A helical minibinder against a polyketide cyclase

The surface that the binder covers on this polyketide cyclase is mostly a leucine-rich helical face, with a lysine toward one end and a mixture of greasy and charged side chains on neighbouring strands and loops. The binder is a 70-residue chain that presents two helices to it. Every statement about binding here is inferred from predicted structures, and nothing was measured.

Target sequence: MTGQFEATFEVDRPVEDVFAYLADGRNDPQFSPRVLRIERVPDGPTAVGTVFRSTVKDAGMTTGRAIRVTALEPPLKLRWAEDSKNLVTAREGGYDLEPLPGGRTRVRIFNVLEGHGLGKLLAGLAVSAARKDADAFGARIKAAAETSIPPR

Starting binder: SEQAAQDAAIRRKALEMMATVRRLRKEAKRRLASARRNGGGSLELQRELEQLLRELASMWAFLEEVLAKV

This is the structural model for those sequences.
């Protein structure tokens, strides 16, 4: 079973700066507090094939995730897929960026979630919960990006 | 409201899944205890039941988190 969630928001920063911020997955804990640790493998600039390996907290438990970059078209497009074995995984996800007048950026984030084994029972609910949280998630990314990226 | 209706639907599904997870955990625990008592139970079966119980615990934790948000 698969399902998608998405959010669209605007960041008051230029597209190149927003892309650089989002492409470094080590920034994710700034807007996803459940991400306890994250590393970029191999070390160095994000590229196709880069893996972001993380430890994520779920109420009382932790899980390891490995998210591989599958496409990178700066400053407009980033894609990923989850390599880790979990009950529900990101089969595909990404950012789409669009420059706006006044040095602002429109960002769309999406993830296609897929359930495995017993996770097939969870997938529909996981999608529903993610869709409910999607706008708040987008607002957290916006806030983190605007805090971390200096205004020009 | 539409949001209240969505929250109620999510709550209902989460509670239904928790009931299912509860039944599966109970059965898996019984089977694991039986395999351990017999001494002749396959080590592979014991490992599979232990893995199943870990997955069910993970599912339970996810469902609790969903319920806390709705």
């Amino acid at each position: 079973m698969t399902g998608q969630f998405e959010a669209t928001f605007e960041v008051d920063r230029p597209v190149e700066d927003v892309f650089a911020y989002l492409a470094d997955g080590r920034n994710d804990p700034q807007f996803s507090p459940r991400v306890l640790r994250i590393e970029r493998v191999p070390d160095g600039p994000t590229a196709v094939g880069t893996v972001f390996r993380s430890t994520v907290k779920d109420a009382g438990m932790t899980t390891g995730r490995a998210i591989r970059v599958t496409a990178l078209e700066p400053p407009l497009k980033l894609r990923w897929a989850e390599d880790s074995k979990n009950l529900v995984t990101a089969r595909e996800g990404g950012y789409d960026l669009e420059p706006l007048p006044g040095g602002r950026t429109r960002v769309r984030i999406f993830n296609v979630l897929e359930g495995h084994g017993l996770g097939k029972l969870l997938a529909g609910l996981a999608v529903s919960a993610a869709r409910k949280d999607a706008d708040a998630f987008g607002a957290r990314i916006k806030a983190a990006a605007e805090t971390s990226i200096p205004p020009r | 409201s539409e949001q209240a209706a969505q929250d109620a639907a999510i709550r209902r599904k989460a509670l239904e899944m928790m009931a299912t997870v509860r039944r599966l955990r109970k059965e898996a625990k019984r089977r694991l205890a039986s395999a351990r008592r017999n001494g002749g139970g396959s080590l592979e079966l014991q490992r599979e039941l232990e893995q199943l119980l870990r997955e069910l615990a993970s599912m339970w934790a996810f469902l609790e988190e969903v319920l806390a948000k709705v």

In the starting model, the binder's first helix laid Ile10, Lys13 and Met17 along the target helix, while its Asp7 formed a salt bridge with target Lys132. The second helix covered target Leu87, Leu118, Leu122 and Leu125, and its Glu65 paired with target Arg34. Each round edited the best design so far, called the reference, and was compared with it.

In round 1, A14Y/A57V likely lost on predicted binding against the starting reference. Binder Ala14 had only grazed target Leu125, and binder Ala57 target Met61. The variant could not be placed reliably on the target, so there were no new contacts to read. A tyrosine may need more room than the target helix leaves at position 14, but the two edits were not separated.

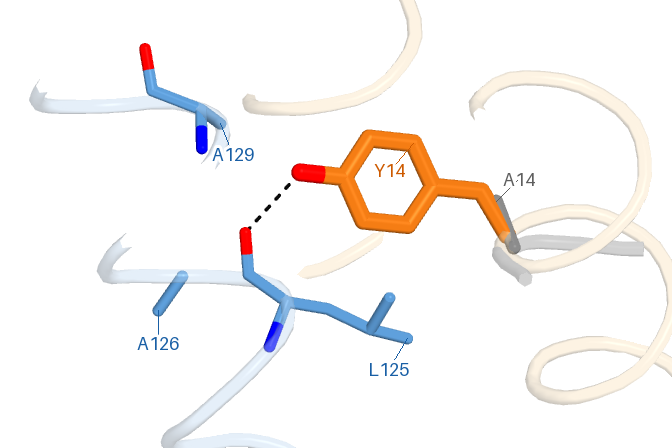
The A14Y edit beside target Leu125, Ala126 and Ala129, with the old side chain in gray, the new one in orange and target residues in blue. In every panel, a dashed line is a polar contact in that particular model; only those that persist from model to model count as bonds in the text.

Following A57S/F62L in round 2, the complex showed impaired predicted binding. Phe62, on the binder's second helix, had rested against target Leu122, Leu125 and Ala126, whereas binder Ala57 was peripheral. Again no dependable binding arrangement emerged. Leucine keeps the hydrophobic character but gives up the broad ring, which makes it the likelier cause.

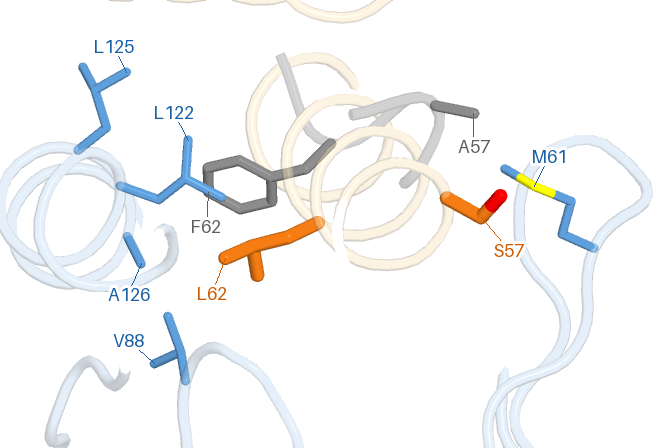
F62L and A57S with target Met61, Val88, Leu122, Leu125 and Ala126.

The round 3 variant, I10E/F62V, gave a loss in computed affinity. Binder Ile10 had packed against target Ser128 and Lys132. A glutamate could in principle pair with that lysine, but the model offered no trustworthy placement. Putting a charge into a packing site and shrinking Phe62 to valine could each have been costly.

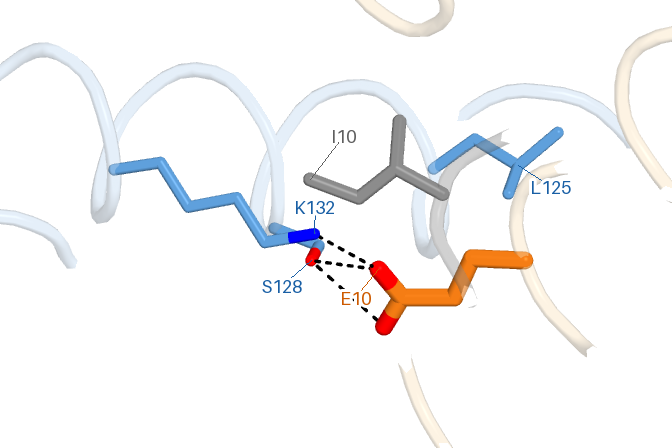
I10E with target Leu125, Ser128 and Lys132.

With I10Y/A14W in place in round 4, the binder plausibly bound worse, according to the prediction. Both edits put large aromatics on the face of the first helix that had met target Leu125, Ser128 and Lys132. Crowding is a reasonable guess, though the docking was too uncertain to show it. The starting design remained the reference.

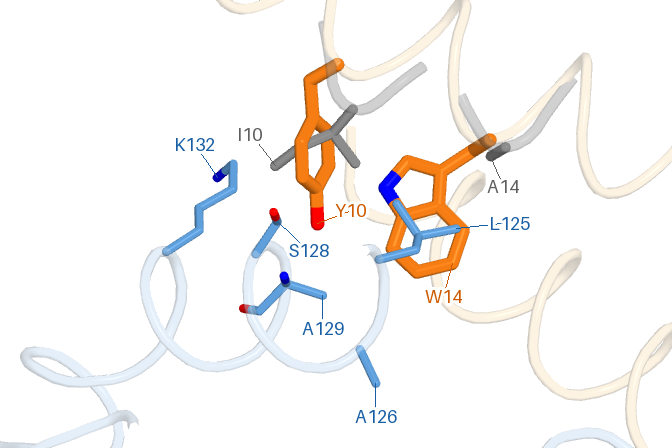
I10Y and A14W, laid onto the earlier design's pose, with target Leu125, Ala126, Ser128, Ala129 and Lys132.

In round 5, the binder with I10M/L52T was predicted to outbind the reference by a wide margin. Binder Met10 kept the isoleucine's contacts with target Ser128 and Lys132 and also reached Leu125 and Ala129. On the second helix, Thr52 only brushed target Leu118, where leucine had packed, while binder Val66 came to rest on target Leu125. The flexible, unbranched methionine probably follows the target helix better, although the gain belongs to the pair. This variant became the reference.

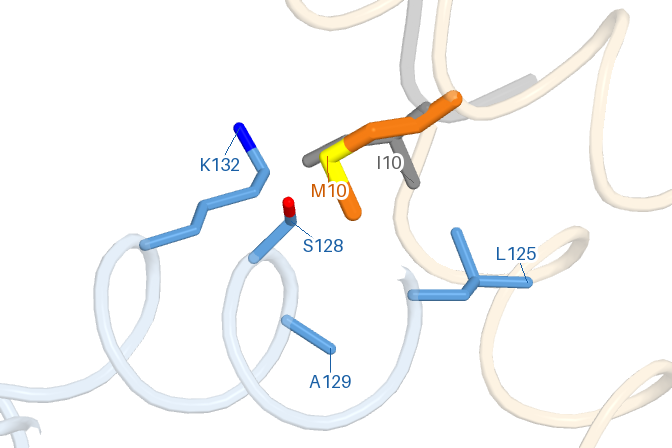
I10M with target Leu125, Ser128, Ala129 and Lys132.

What L24M/S58A did to predicted binding in round 6 was essentially nothing. Binder residue 24 skimmed target Leu118 as either leucine or methionine. Binder Ala58 kept the serine's faint contact with target Leu87 and added an equally faint one with Met61. These looked like mild exchanges at the rim, and neither was kept.

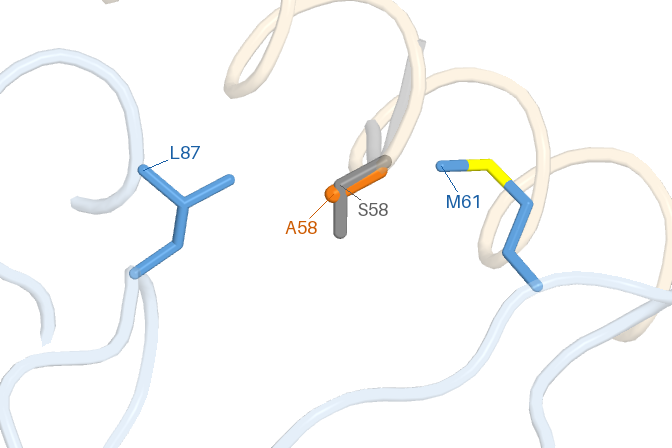
S58A with target Met61 and Leu87.

Against the reference, M17T/E55D likely won on predicted binding in round 7. Binder Met17 had packed against target Leu121, Leu122 and Leu125, whereas Thr17 only grazed the first two. Binder Asp55 lay against target Leu87, as the glutamate had. The contacts do not explain the gain, though shorter side chains might let the helices settle more comfortably. Both edits were carried into the new reference.

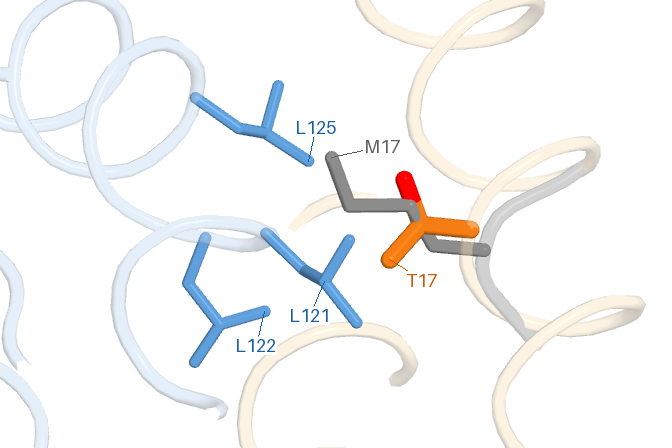
M17T with target Leu121, Leu122 and Leu125.

Following K13R/L63F in round 8, the modelled complex showed severely impaired binding. Binder Arg13 met target Leu125 as the lysine had, and binder Phe63 added Leu125 to the leucine's contact with target Leu122. However, binder Glu65 lost the hydrogen bond it made in the reference to the backbone of target Ala59. The larger ring may have shifted the second helix, so that a local gain in contact spoiled the fit nearby, but the arginine cannot be excluded.

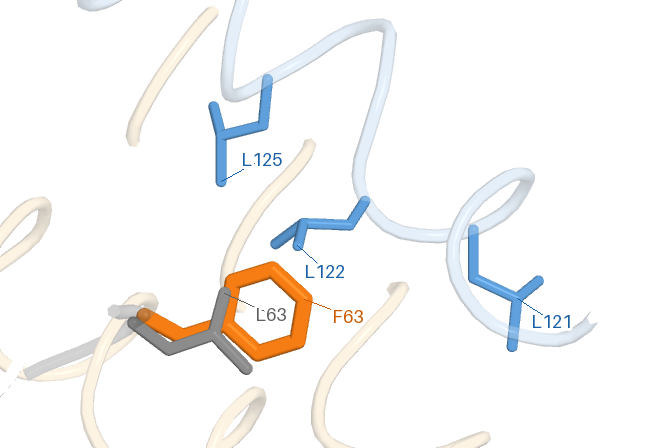
L63F with target Leu121, Leu122 and Leu125.

Round 9 tried E16Q/A61G, with no real change in computed affinity. Binder residue 16 made no lasting contact with the target as glutamate or glutamine, and binder residue 61 stayed in glancing contact with target Ala59. Glycine usually costs a helix some stability, but no penalty was evident here. The reference stood.

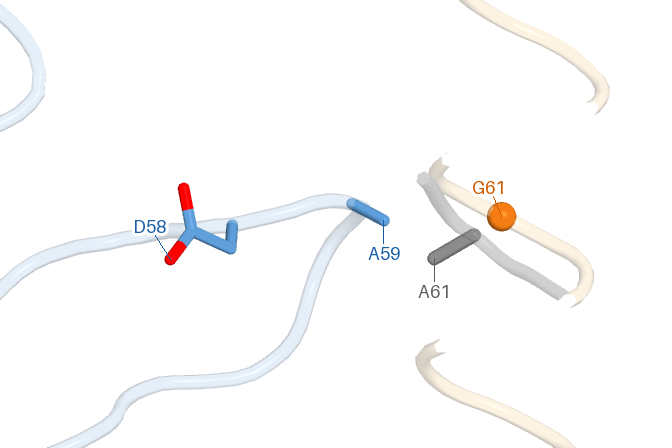
A61G with target Asp58 and Ala59.

With Q3K/R54K in round 10, the binder was expected to bind about the same. Near the start of the first helix, Gln3 had brushed target Lys132, and Lys3 now put a like charge beside it. Binder Lys54 just reached target Met61, where the arginine had had no persistent partner. Solvent probably screens such repulsion at the edge of the interface. Neither edit was retained.

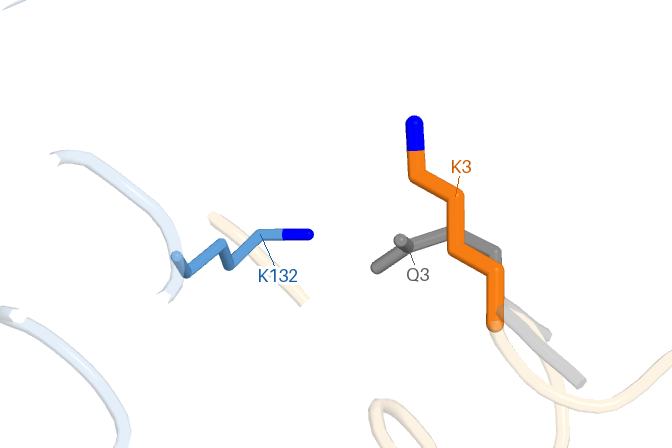
Q3K with target Lys132.

In round 11, the binder with T20W/E65D fell far short of the reference in predicted binding. Binder Glu65 had made both the salt bridge to target Arg34 and the hydrogen bond to the Ala59 backbone. Asp65, one methylene shorter, made neither and sat near the like charge of target Asp58, so conserving the charge did not conserve the interactions. Binder Trp20 also lost the threonine's slight touch on target Leu121, and its bulk may share the blame.

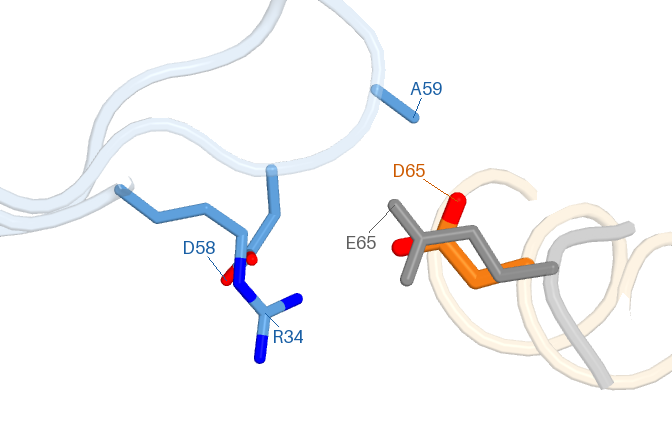
E65D with target Arg34, Asp58 and Ala59.

The effect of M10W/T17Y in round 12 was to reduce predicted binding sharply. In the reference, binder Met10 lay against target Leu125, Ser128 and Ala129, with binder Thr17 just touching Leu121 and Leu122. The variant had no convincing position on the target. As in rounds 1 and 4, the result suggests that this face of the first helix has little room for large rings.

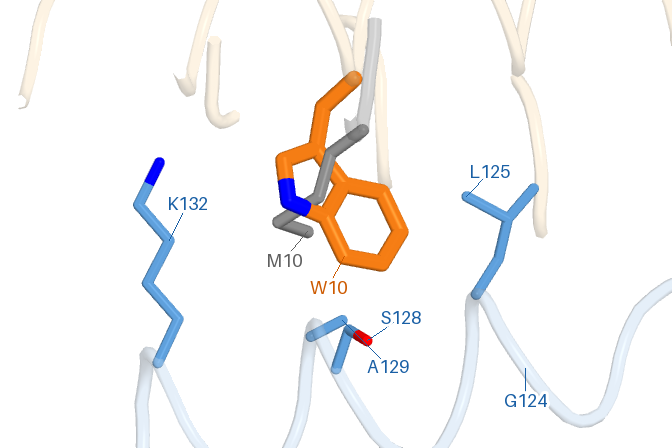
M10W with target Gly124, Leu125, Ser128, Ala129 and Lys132.

In round 13, K26A/E48R likely tied with the reference on predicted binding. Neither binder position, 26 on the first helix or 48 on the second, held a contact with the target before or after. Removing one charge and reversing another away from the interface apparently mattered little, and the reference was unchanged.

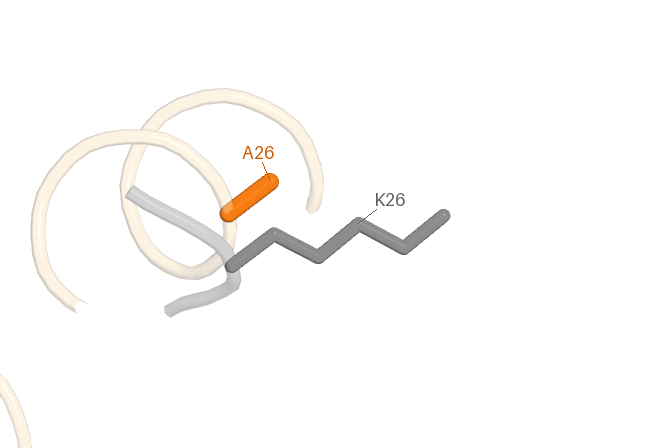
K26A, with no target residue close enough to be drawn.

Following L56K/E65H in round 14, the complex showed much weaker predicted binding. Binder Leu56 had packed against target Leu118, which Lys56 scarcely reached. Binder His65 leaned on target Ala59 without the glutamate's salt bridge or hydrogen bond. Elsewhere, binder Met10 came off target Leu125, and binder Asp55 and Met59 came off target Leu87. A new salt bridge from binder Lys69 to target Asp133 did not rescue the design. A charge facing the leucine patch could account for this loosening, although it was not tested alone.

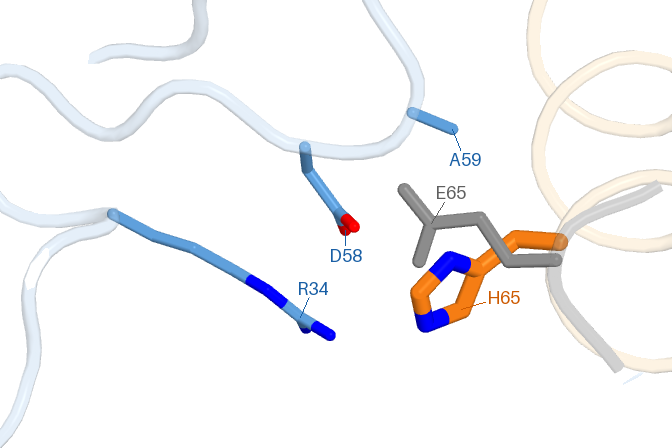
E65H with target Arg34, Asp58 and Ala59.

The round 15 variant, S58N/F62Y, registered a loss in computed affinity. Binder Asn58 packed against target Met61, which the serine had only brushed. Binder Tyr62 kept target Leu122 and Ala126 but lost Leu125. A hydroxyl is costly to bury among hydrocarbons and may have displaced the ring, though the asparagine could also have contributed.

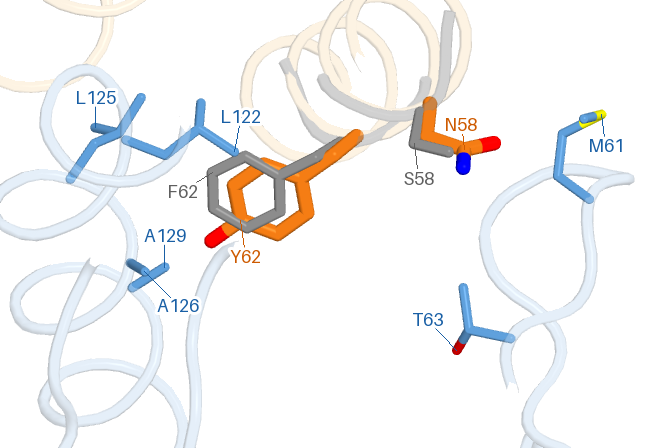
F62Y and S58N with target Met61, Thr63, Leu122, Leu125, Ala126 and Ala129.

With T52M/A57K in place in round 16, the modelled binder plausibly bound about as well as before. Binder residues 52 and 57 still only skimmed target Leu118 and Met61, respectively, despite their longer side chains. Tolerance of lysine at 57 hints that the losses in rounds 1 and 2 came mainly from the edits at 14 and 62, albeit in a different background. The reference was kept.

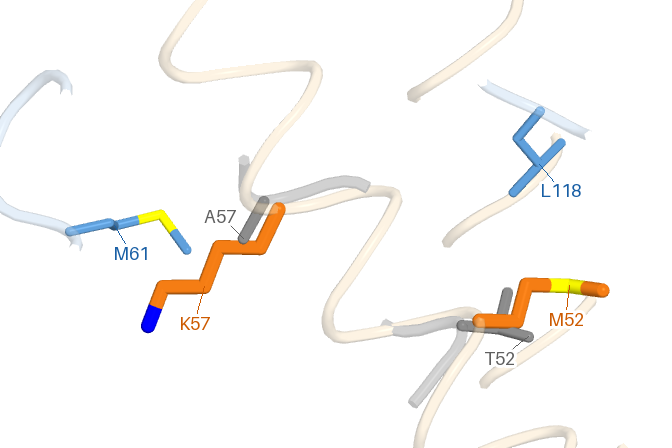
A57K and T52M with target Met61 and Leu118.

In round 17, the binder with R54I/E65Y roughly matched the reference in predicted binding. Binder residue 54 stayed clear of the target, and Tyr65 gave up the glutamate's links to target Arg34 and Ala59 without finding a stable partner. Meanwhile, binder Lys69 left the like charge of Arg34 and paired with target Asp133, which may have offset the loss. Glu65 was therefore replaceable in this setting, which casts more suspicion on Lys56 in round 14, and on Trp20 or the repulsion of Asp65 in round 11. These edits were not adopted.

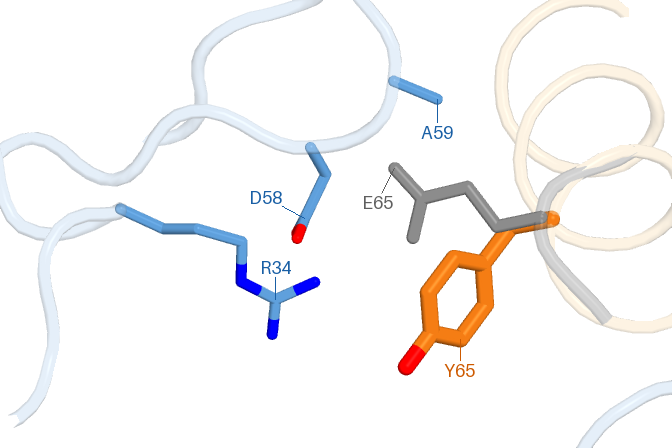
E65Y with target Arg34, Asp58 and Ala59.

The best design overall was the reference established in round 7. It carried I10M/M17T/L52T/E55D, had a confidently modelled interface, and was predicted to bind far better than the start.

Final binder: SEQAAQDAAMRRKALETMATVRRLRKEAKRRLASARRNGGGSLELQRELEQTLRDLASMWAFLEEVLAKV

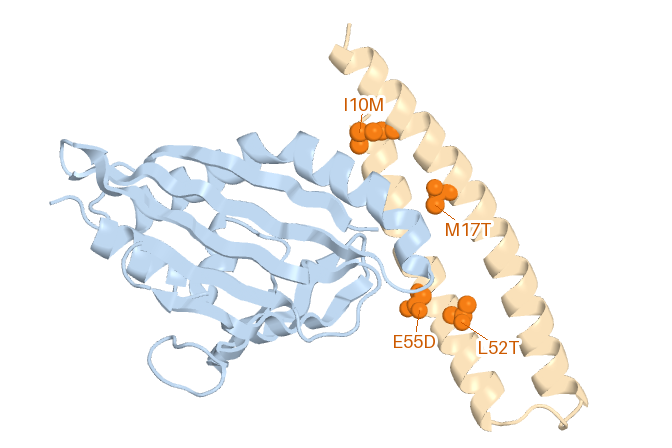
The whole final complex, with the target in pale blue, the binder in pale orange and the side chains that differ from the start as orange spheres.

For this target, the predictions favor a close hydrophobic fit without excess bulk. On the binder's first helix, they favor a flexible methionine at 10, lying along target Leu125, Ser128 and Ala129, with small residues at 14 and 17. On the second, they favor keeping Leu56, Met59, Phe62 and Leu63 over the target's leucine patch, with Asp55 against target Leu87. At the margins, the preferred model pairs binder Asp7 with target Lys132, rests binder Lys13 on target Leu125, and links binder Glu65 to target Arg34 and Ala59. Because edits came in pairs, these preferences are inferences, and those for Asp7 and Met59 rest on contacts alone.

The predictions argue against large aromatics at binder positions 10, 14 and 17, a charge at 10 or 56, a smaller or more polar side chain at 62, and a ring at 63. At 65, aspartate and histidine appeared in large losses and tyrosine in a tie, so glutamate remains the best-supported choice without being essential. Variants that changed only the rim or the outward surface left predicted binding about where it was.